Interviewer: A lone histidine sits among the charged and nonpolar side chains of this site, on a winged helix DNA-binding protein from Martelella.
The target sequence, possibly a single domain, is: MENRDIRHGMITPALLRNAMKAYGDLLTRSLGRAGYDDLPKGGALVIAGIAVRGRLPLRELIRELGLSKQSAGQLVDALVARGYLNRLTDERDRRRLNVTLTERGREAADVYHRVRKKTEAEIAARFGRTEYSMALQVLQAFSDLGGGMGQELAIVRPFAVASRESCRL
The starting minibinder, 87 residues long, is: NAIAFGFVADAAYEVNRNLKNPKAEDAFVKFMAAVFKAVKKKKKGDSKKSKKNIDKALKLLDKFRKKHPDEITKDEHDELYELVMGL
How do they meet?

Designer: All structures and binding effects here are inferred by computation, not observed. That histidine is the target's H113, and the binder's first helix rests Y13 against it. The second helix lies along the target's R53 and R55.

Interviewer: What does N16E do to the binder's first helix?

Designer: It is predicted to be strongly deleterious. N16 hydrogen-bonds to the backbone of the target's A51 and V52, whereas the variant has no reliable placement. An amide can donate hydrogen bonds to backbone carbonyls and a charged glutamate cannot, which may explain the loss. The starting sequence remains the working design.

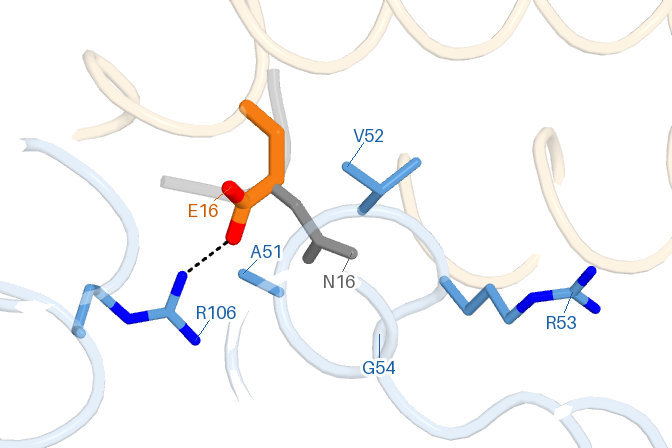
N16E near the target's A51, V52 and R53, with the old side chain gray, the new one orange and target residues blue. Throughout, dashed lines are the polar contacts of just the one model drawn; the discussion ignores those that don't recur across predictions.

Interviewer: And F28Y/M32E/K44R, in the second helix?

Designer: That set is also predicted to be strongly deleterious. M32 grazes the target's V52 and R53, while F28 and K44 have no lasting partners. Afterward, the binding geometry is uncertain. A charge beside the target's valine could be costly, but these changes cannot be separated.

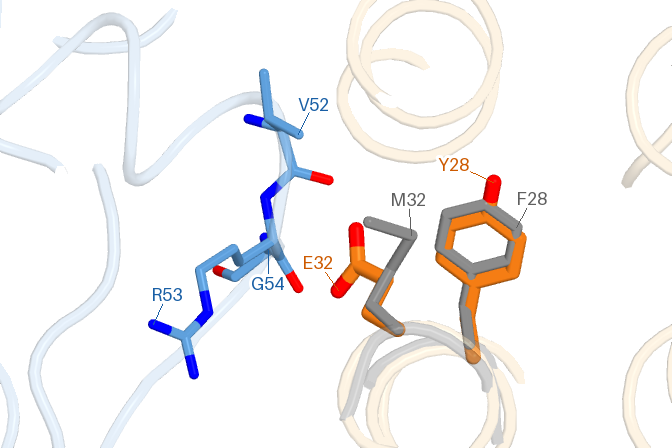
M32E and F28Y, overlaid on the earlier pose, with the target's V52, R53 and G54.

Interviewer: How does Y13N fare?

Designer: A strongly deleterious effect is predicted. In the first helix, Y13 lies against the target's A51, A109 and H113 and hydrogen-bonds to D110. With asparagine, no dependable complex emerges, probably because a small polar group cannot cover the surface the ring does.

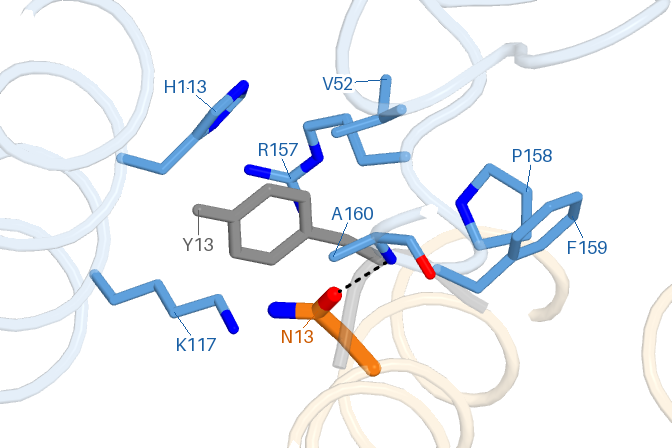
Y13N with the target's V52, H113 and K117.

Interviewer: What about F5E/K40R, one change in each helix?

Designer: The pair is predicted to be beneficial and becomes the working design. Neither original residue has a steady partner. The binder shifts, bringing E5 against the target's I155 and R40 near the like-charged R63. Neither contact is obviously favorable, so the gain is not well explained.

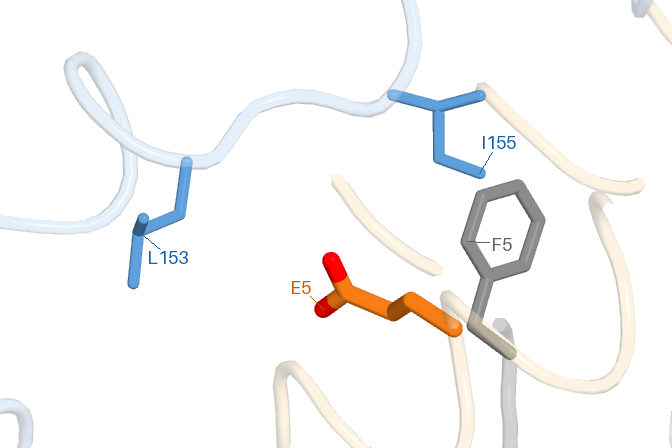
F5E beside the target's L153 and I155.

Interviewer: Then E5L/V29A/K43A?

Designer: This is predicted to be beneficial too, and all three are carried forward. The pose moves again, and position 5 trades the target's I155 for A154, a nonpolar neighbor that suits leucine. In the second helix, V29 rested on the target's R55, while A29 only brushes R53 and R55. K43 skimmed the target's L153 and A154, and A43 settles against E152. The shorter side chains may ease the fit, though no change earns the credit alone.

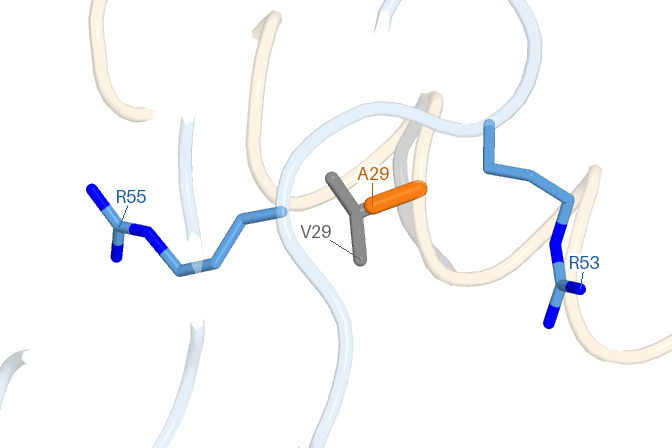
V29A beside the target's R53 and R55.

Interviewer: What happens with E14N, in the first helix?

Designer: It is predicted to be neutral, so the working design keeps E14. A salt bridge to the target's K117 gives way to a light touch on H113, while the binder's L5 gains contact with the target's I155. Either the bridge contributes little or the new packing compensates.

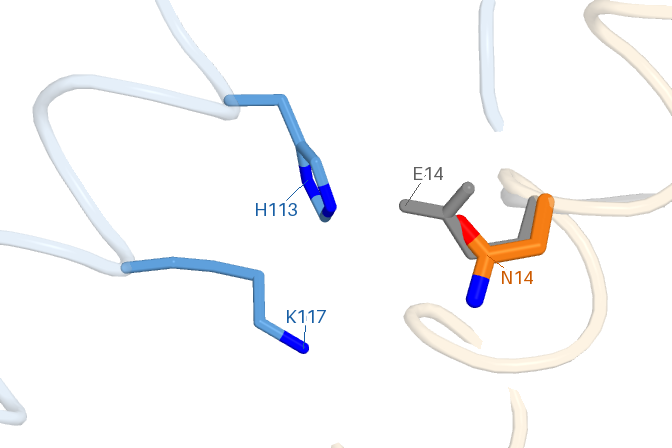
E14N with the target's H113 and K117.

Interviewer: Suppose the design carries A12W/F36V.

Designer: Together they are predicted to be strongly deleterious. A12, in the first helix, just reaches the target's V52, and F36, in the second, presses against R53 and A154. The variant finds no convincing pose. Tryptophan may crowd a tight space, valine may leave a gap, or both.

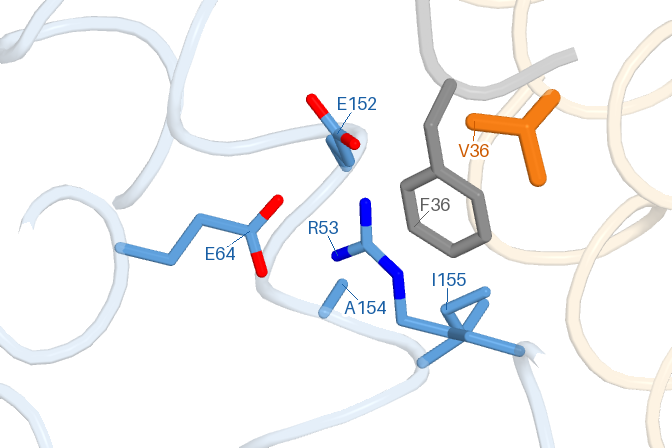
F36V with the target's R53, A154 and I155.

Interviewer: And the charge reversal E25R?

Designer: The prediction is neutral, and it is not kept. E25, in the second helix, has no regular partner, while R25 approaches the target's R106, another positive charge. The binder shifts and its D10 gains packing against the target's K117. Position 25 seems peripheral enough to tolerate either charge.

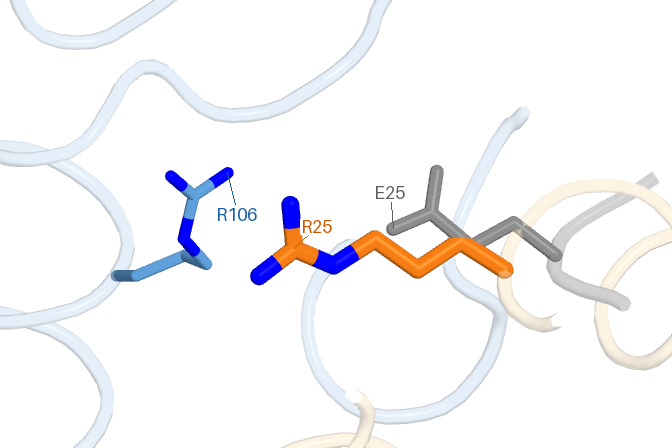
E25R near the target's R106.

Interviewer: What of D10F/Y13W, both in the first helix?

Designer: The combination is predicted to be strongly deleterious. D10 forms a salt bridge with the target's R116, and Y13 contacts A51, H113 and D110. No trustworthy arrangement remains afterward. Removing the charge or enlarging the ring could each be responsible.

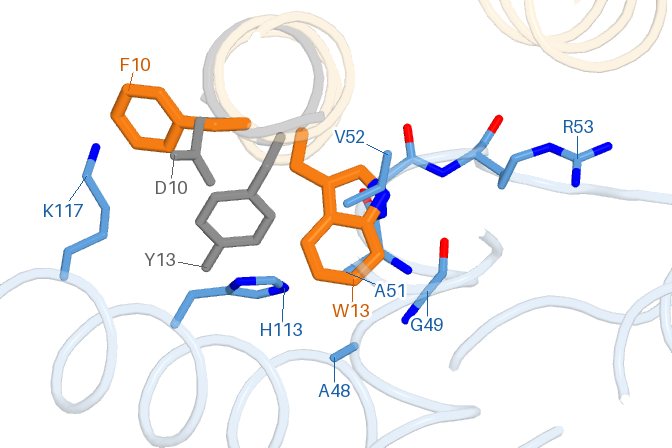
D10F and Y13W, overlaid on the earlier pose, with the target's A51, V52, H113 and K117.

Interviewer: How about A9E/A29V/A43K?

Designer: For these, the predicted effect is strongly deleterious. Position 9 still sits against the target's V52, but now places a charge on that nonpolar side chain. The restored V29 meets the target's G54 instead of brushing R53 and R55, and K43 loses alanine's contact with E152. As the binder shifts, N16 loses its bond to the target's V52 backbone and M32 leaves the target's R53. Larger side chains may be displacing the helices.

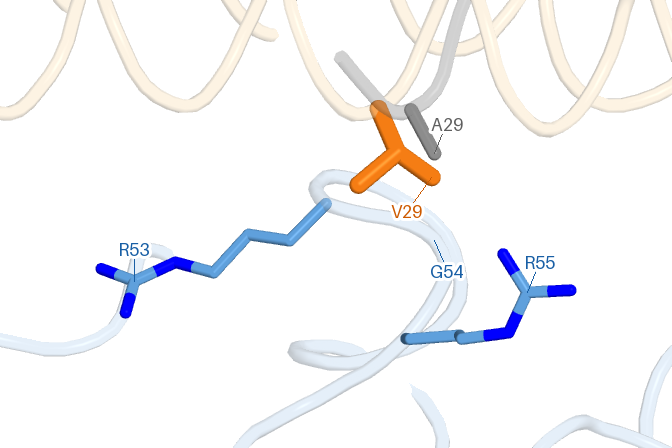
A29V beside the target's R53, G54 and R55.

Interviewer: And A29V/F36L?

Designer: That design is predicted to be deleterious. V29 again meets the target's G54, and L36 keeps R53 while exchanging A154 for I155. The pose shifts, adding contacts near the binder's N-terminus, and D10 replaces E14 as the salt-bridge partner of the target's K117. Leucine may cover the arginine less well than a flat ring, but V29 could equally be the cause.

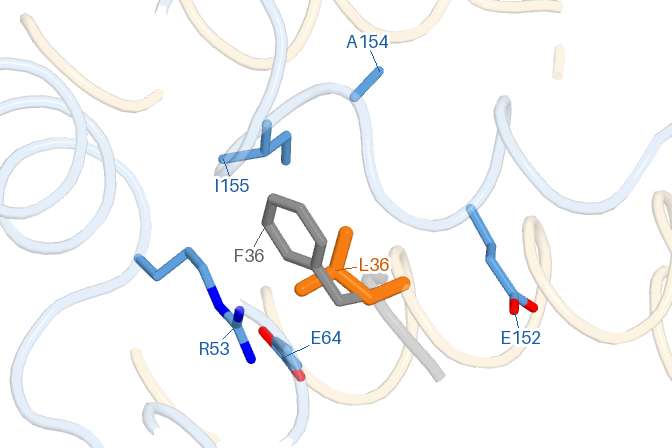
F36L with the target's R53, A154 and I155.

Interviewer: What does F36E do alone?

Designer: It is predicted to be strongly deleterious. Like phenylalanine, glutamate lies against the target's R53, and it even forms a salt bridge there, with I155 replacing A154 as its other neighbor. However, the binder's M32 loses its packing on that arginine. I infer that broad nonpolar coverage matters more here than charge pairing.

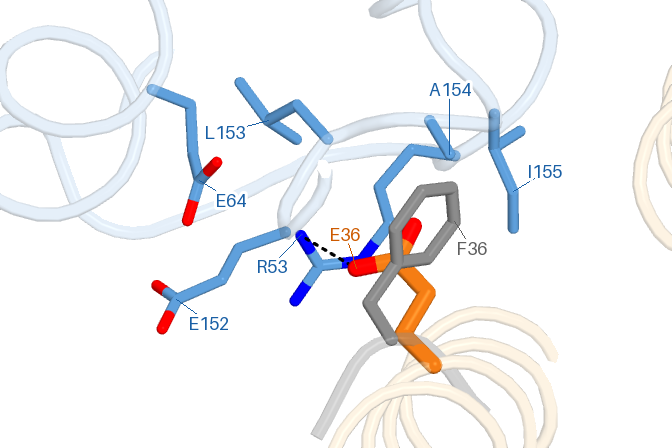
F36E with the target's R53, E64, A154 and I155.

Interviewer: And K30D, also in the second helix?

Designer: This change is predicted to be beneficial and joins the working design. K30 has no consistent partner by now, whereas D30 forms a salt bridge with the target's loop residue R55. The binder's A9 also gains the target's I155, and R40 pairs with the target's E60. Replacing a positive charge with a negative one plausibly suits this arginine-rich patch.

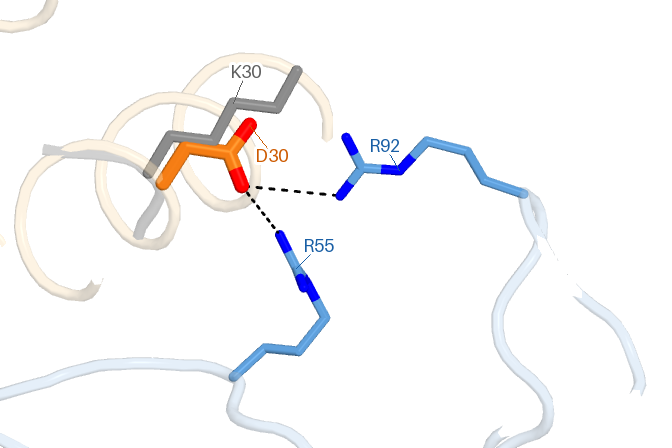
K30D with the target's R55 and R92.

Interviewer: What follows from A9V/Y13K?

Designer: A strongly deleterious result is predicted. A9 nestles against the target's V52 and I155, and Y13 against A51 and H113, but the variant cannot be placed with confidence. Lysine removes the ring and adds positive charge near the target's basic residues, while valine adds bulk. Either could hurt.

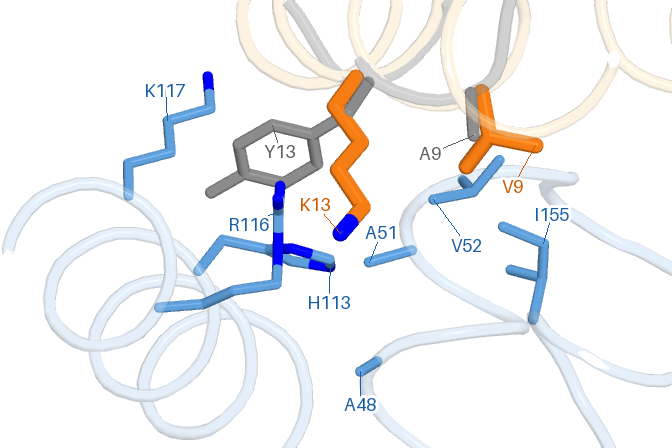
Y13K and A9V, overlaid on the earlier pose, with the target's A51, V52, H113 and I155.

Interviewer: Take D26S/A43D, in the second helix.

Designer: The pair is predicted to be deleterious. D26 holds the target's R55 through a salt bridge and a backbone hydrogen bond, while S26 merely grazes R92. Position 43 trades faint contacts around the target's M149 for faint ones with G150 and Q151. The binder's D30 also loses its bridge, and A9 its contact with the target's I155. Releasing the target's R55 is a likely cause, though D43 may contribute.

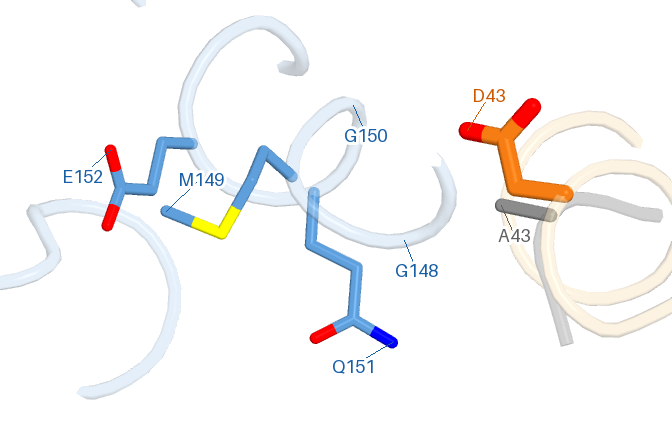
A43D near the target's G148 through E152.

Interviewer: What about Y13F?

Designer: It is predicted to be neutral, and tyrosine stays. Phenylalanine gives up the hydrogen bond to the target's D110, but keeps A51 and H113 and adds V52 and A109. In the shifted pose, the binder's D10 takes over the target's K117 from E14. Set beside Y13N, this suggests the ring matters more than its hydroxyl.

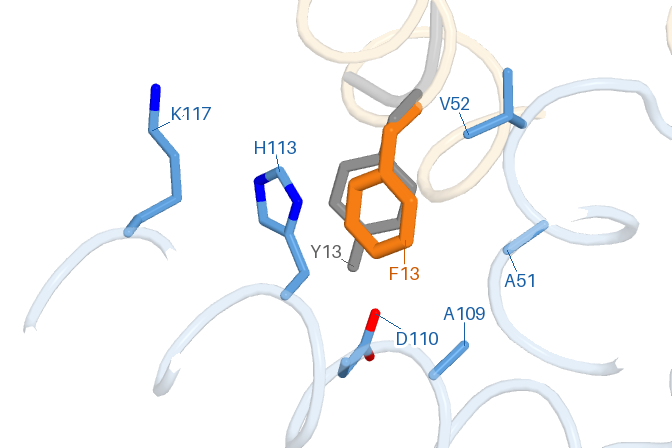
Y13F with the target's A51, V52, A109, D110 and H113.

Interviewer: And D26N/R40P?

Designer: These are predicted to be strongly deleterious. N26 still hydrogen-bonds to the target's R55 but cannot form a salt bridge, and P40 loses arginine's bridge to the target's E60. The binder moves, and its A2 and I3 lose their backbone bonds to the target's Q140. Proline may also distort the second helix, although its effect is not isolated.

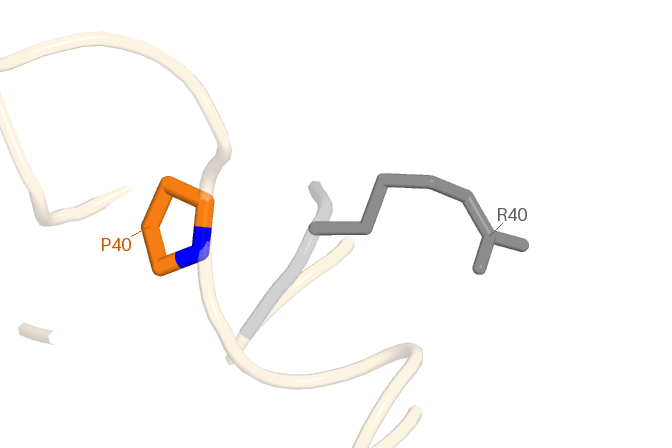
R40P, with the old binder overlaid on the new pose and no target residue close enough to draw.

Interviewer: How does N1D/I3L/R17V fare?

Designer: The predicted outcome is strongly deleterious. Position 1 stays in only light contact with the target's Q140. In the first helix, L3 keeps the target's L136 and Q137 and the backbone bond to Q140, but no longer packs against that glutamine. V17 loses arginine's salt bridge to the target's D110, and the bridges from the binder's E14 and R40 disappear too. Losing R17 may matter most, but the changes come together.

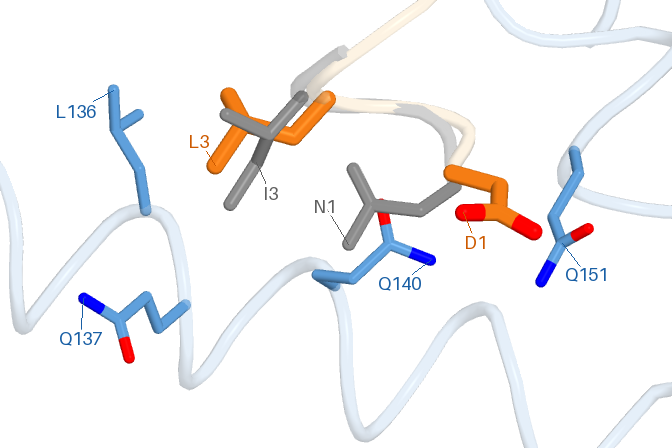
I3L and N1D with the target's L136, Q137, Q140 and Q151.

Interviewer: Which design comes out best overall?

Designer: The working design with F5L/V29A/K30D/K40R/K43A relative to the start. It is predicted to bind far better, and its modelled interface is confident.
Its sequence is: NAIALGFVADAAYEVNRNLKNPKAEDAFADFMAAVFKAVRKKAKGDSKKSKKNIDKALKLLDKFRKKHPDEITKDEHDELYELVMGL

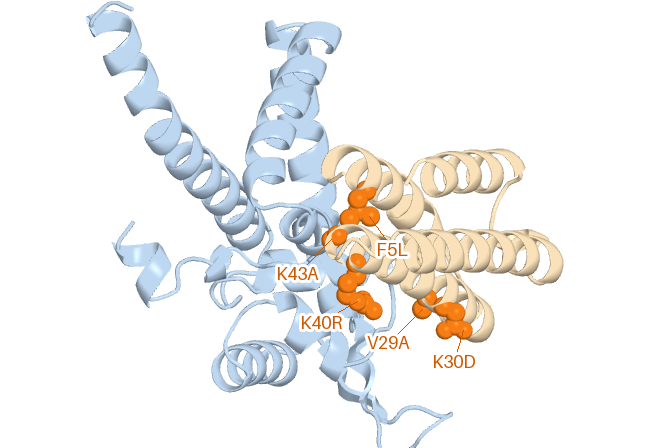
The final complex, with the target pale blue, the binder pale orange and side chains that differ from the start as orange spheres.

Interviewer: So what does this target want from a binder?

Designer: On the first helix, the predictions favor tyrosine or phenylalanine at position 13, against the target's A51 and H113, and an amide at 16 for the backbone of A51 and V52. On the second, they favor phenylalanine at 36 over the target's R53, with aspartates at 26 and 30 for R55.

Evidence from combined changes is less certain. It favors small residues at binder positions 9, 12, 29 and 43, methionine at 32, and I3 against the target's L136 and Q137. It also favors keeping the binder's D10, R17 and R40 opposite the target's R116, D110 and E60, respectively. Binder positions 14 and 25 look more tolerant.

The predictions argue against losing the ring at 13, putting glutamate at 16 or 36 and, more tentatively, placing charge against the target's V52 or proline within the second helix. They favor adding a salt bridge where it leaves nonpolar packing intact.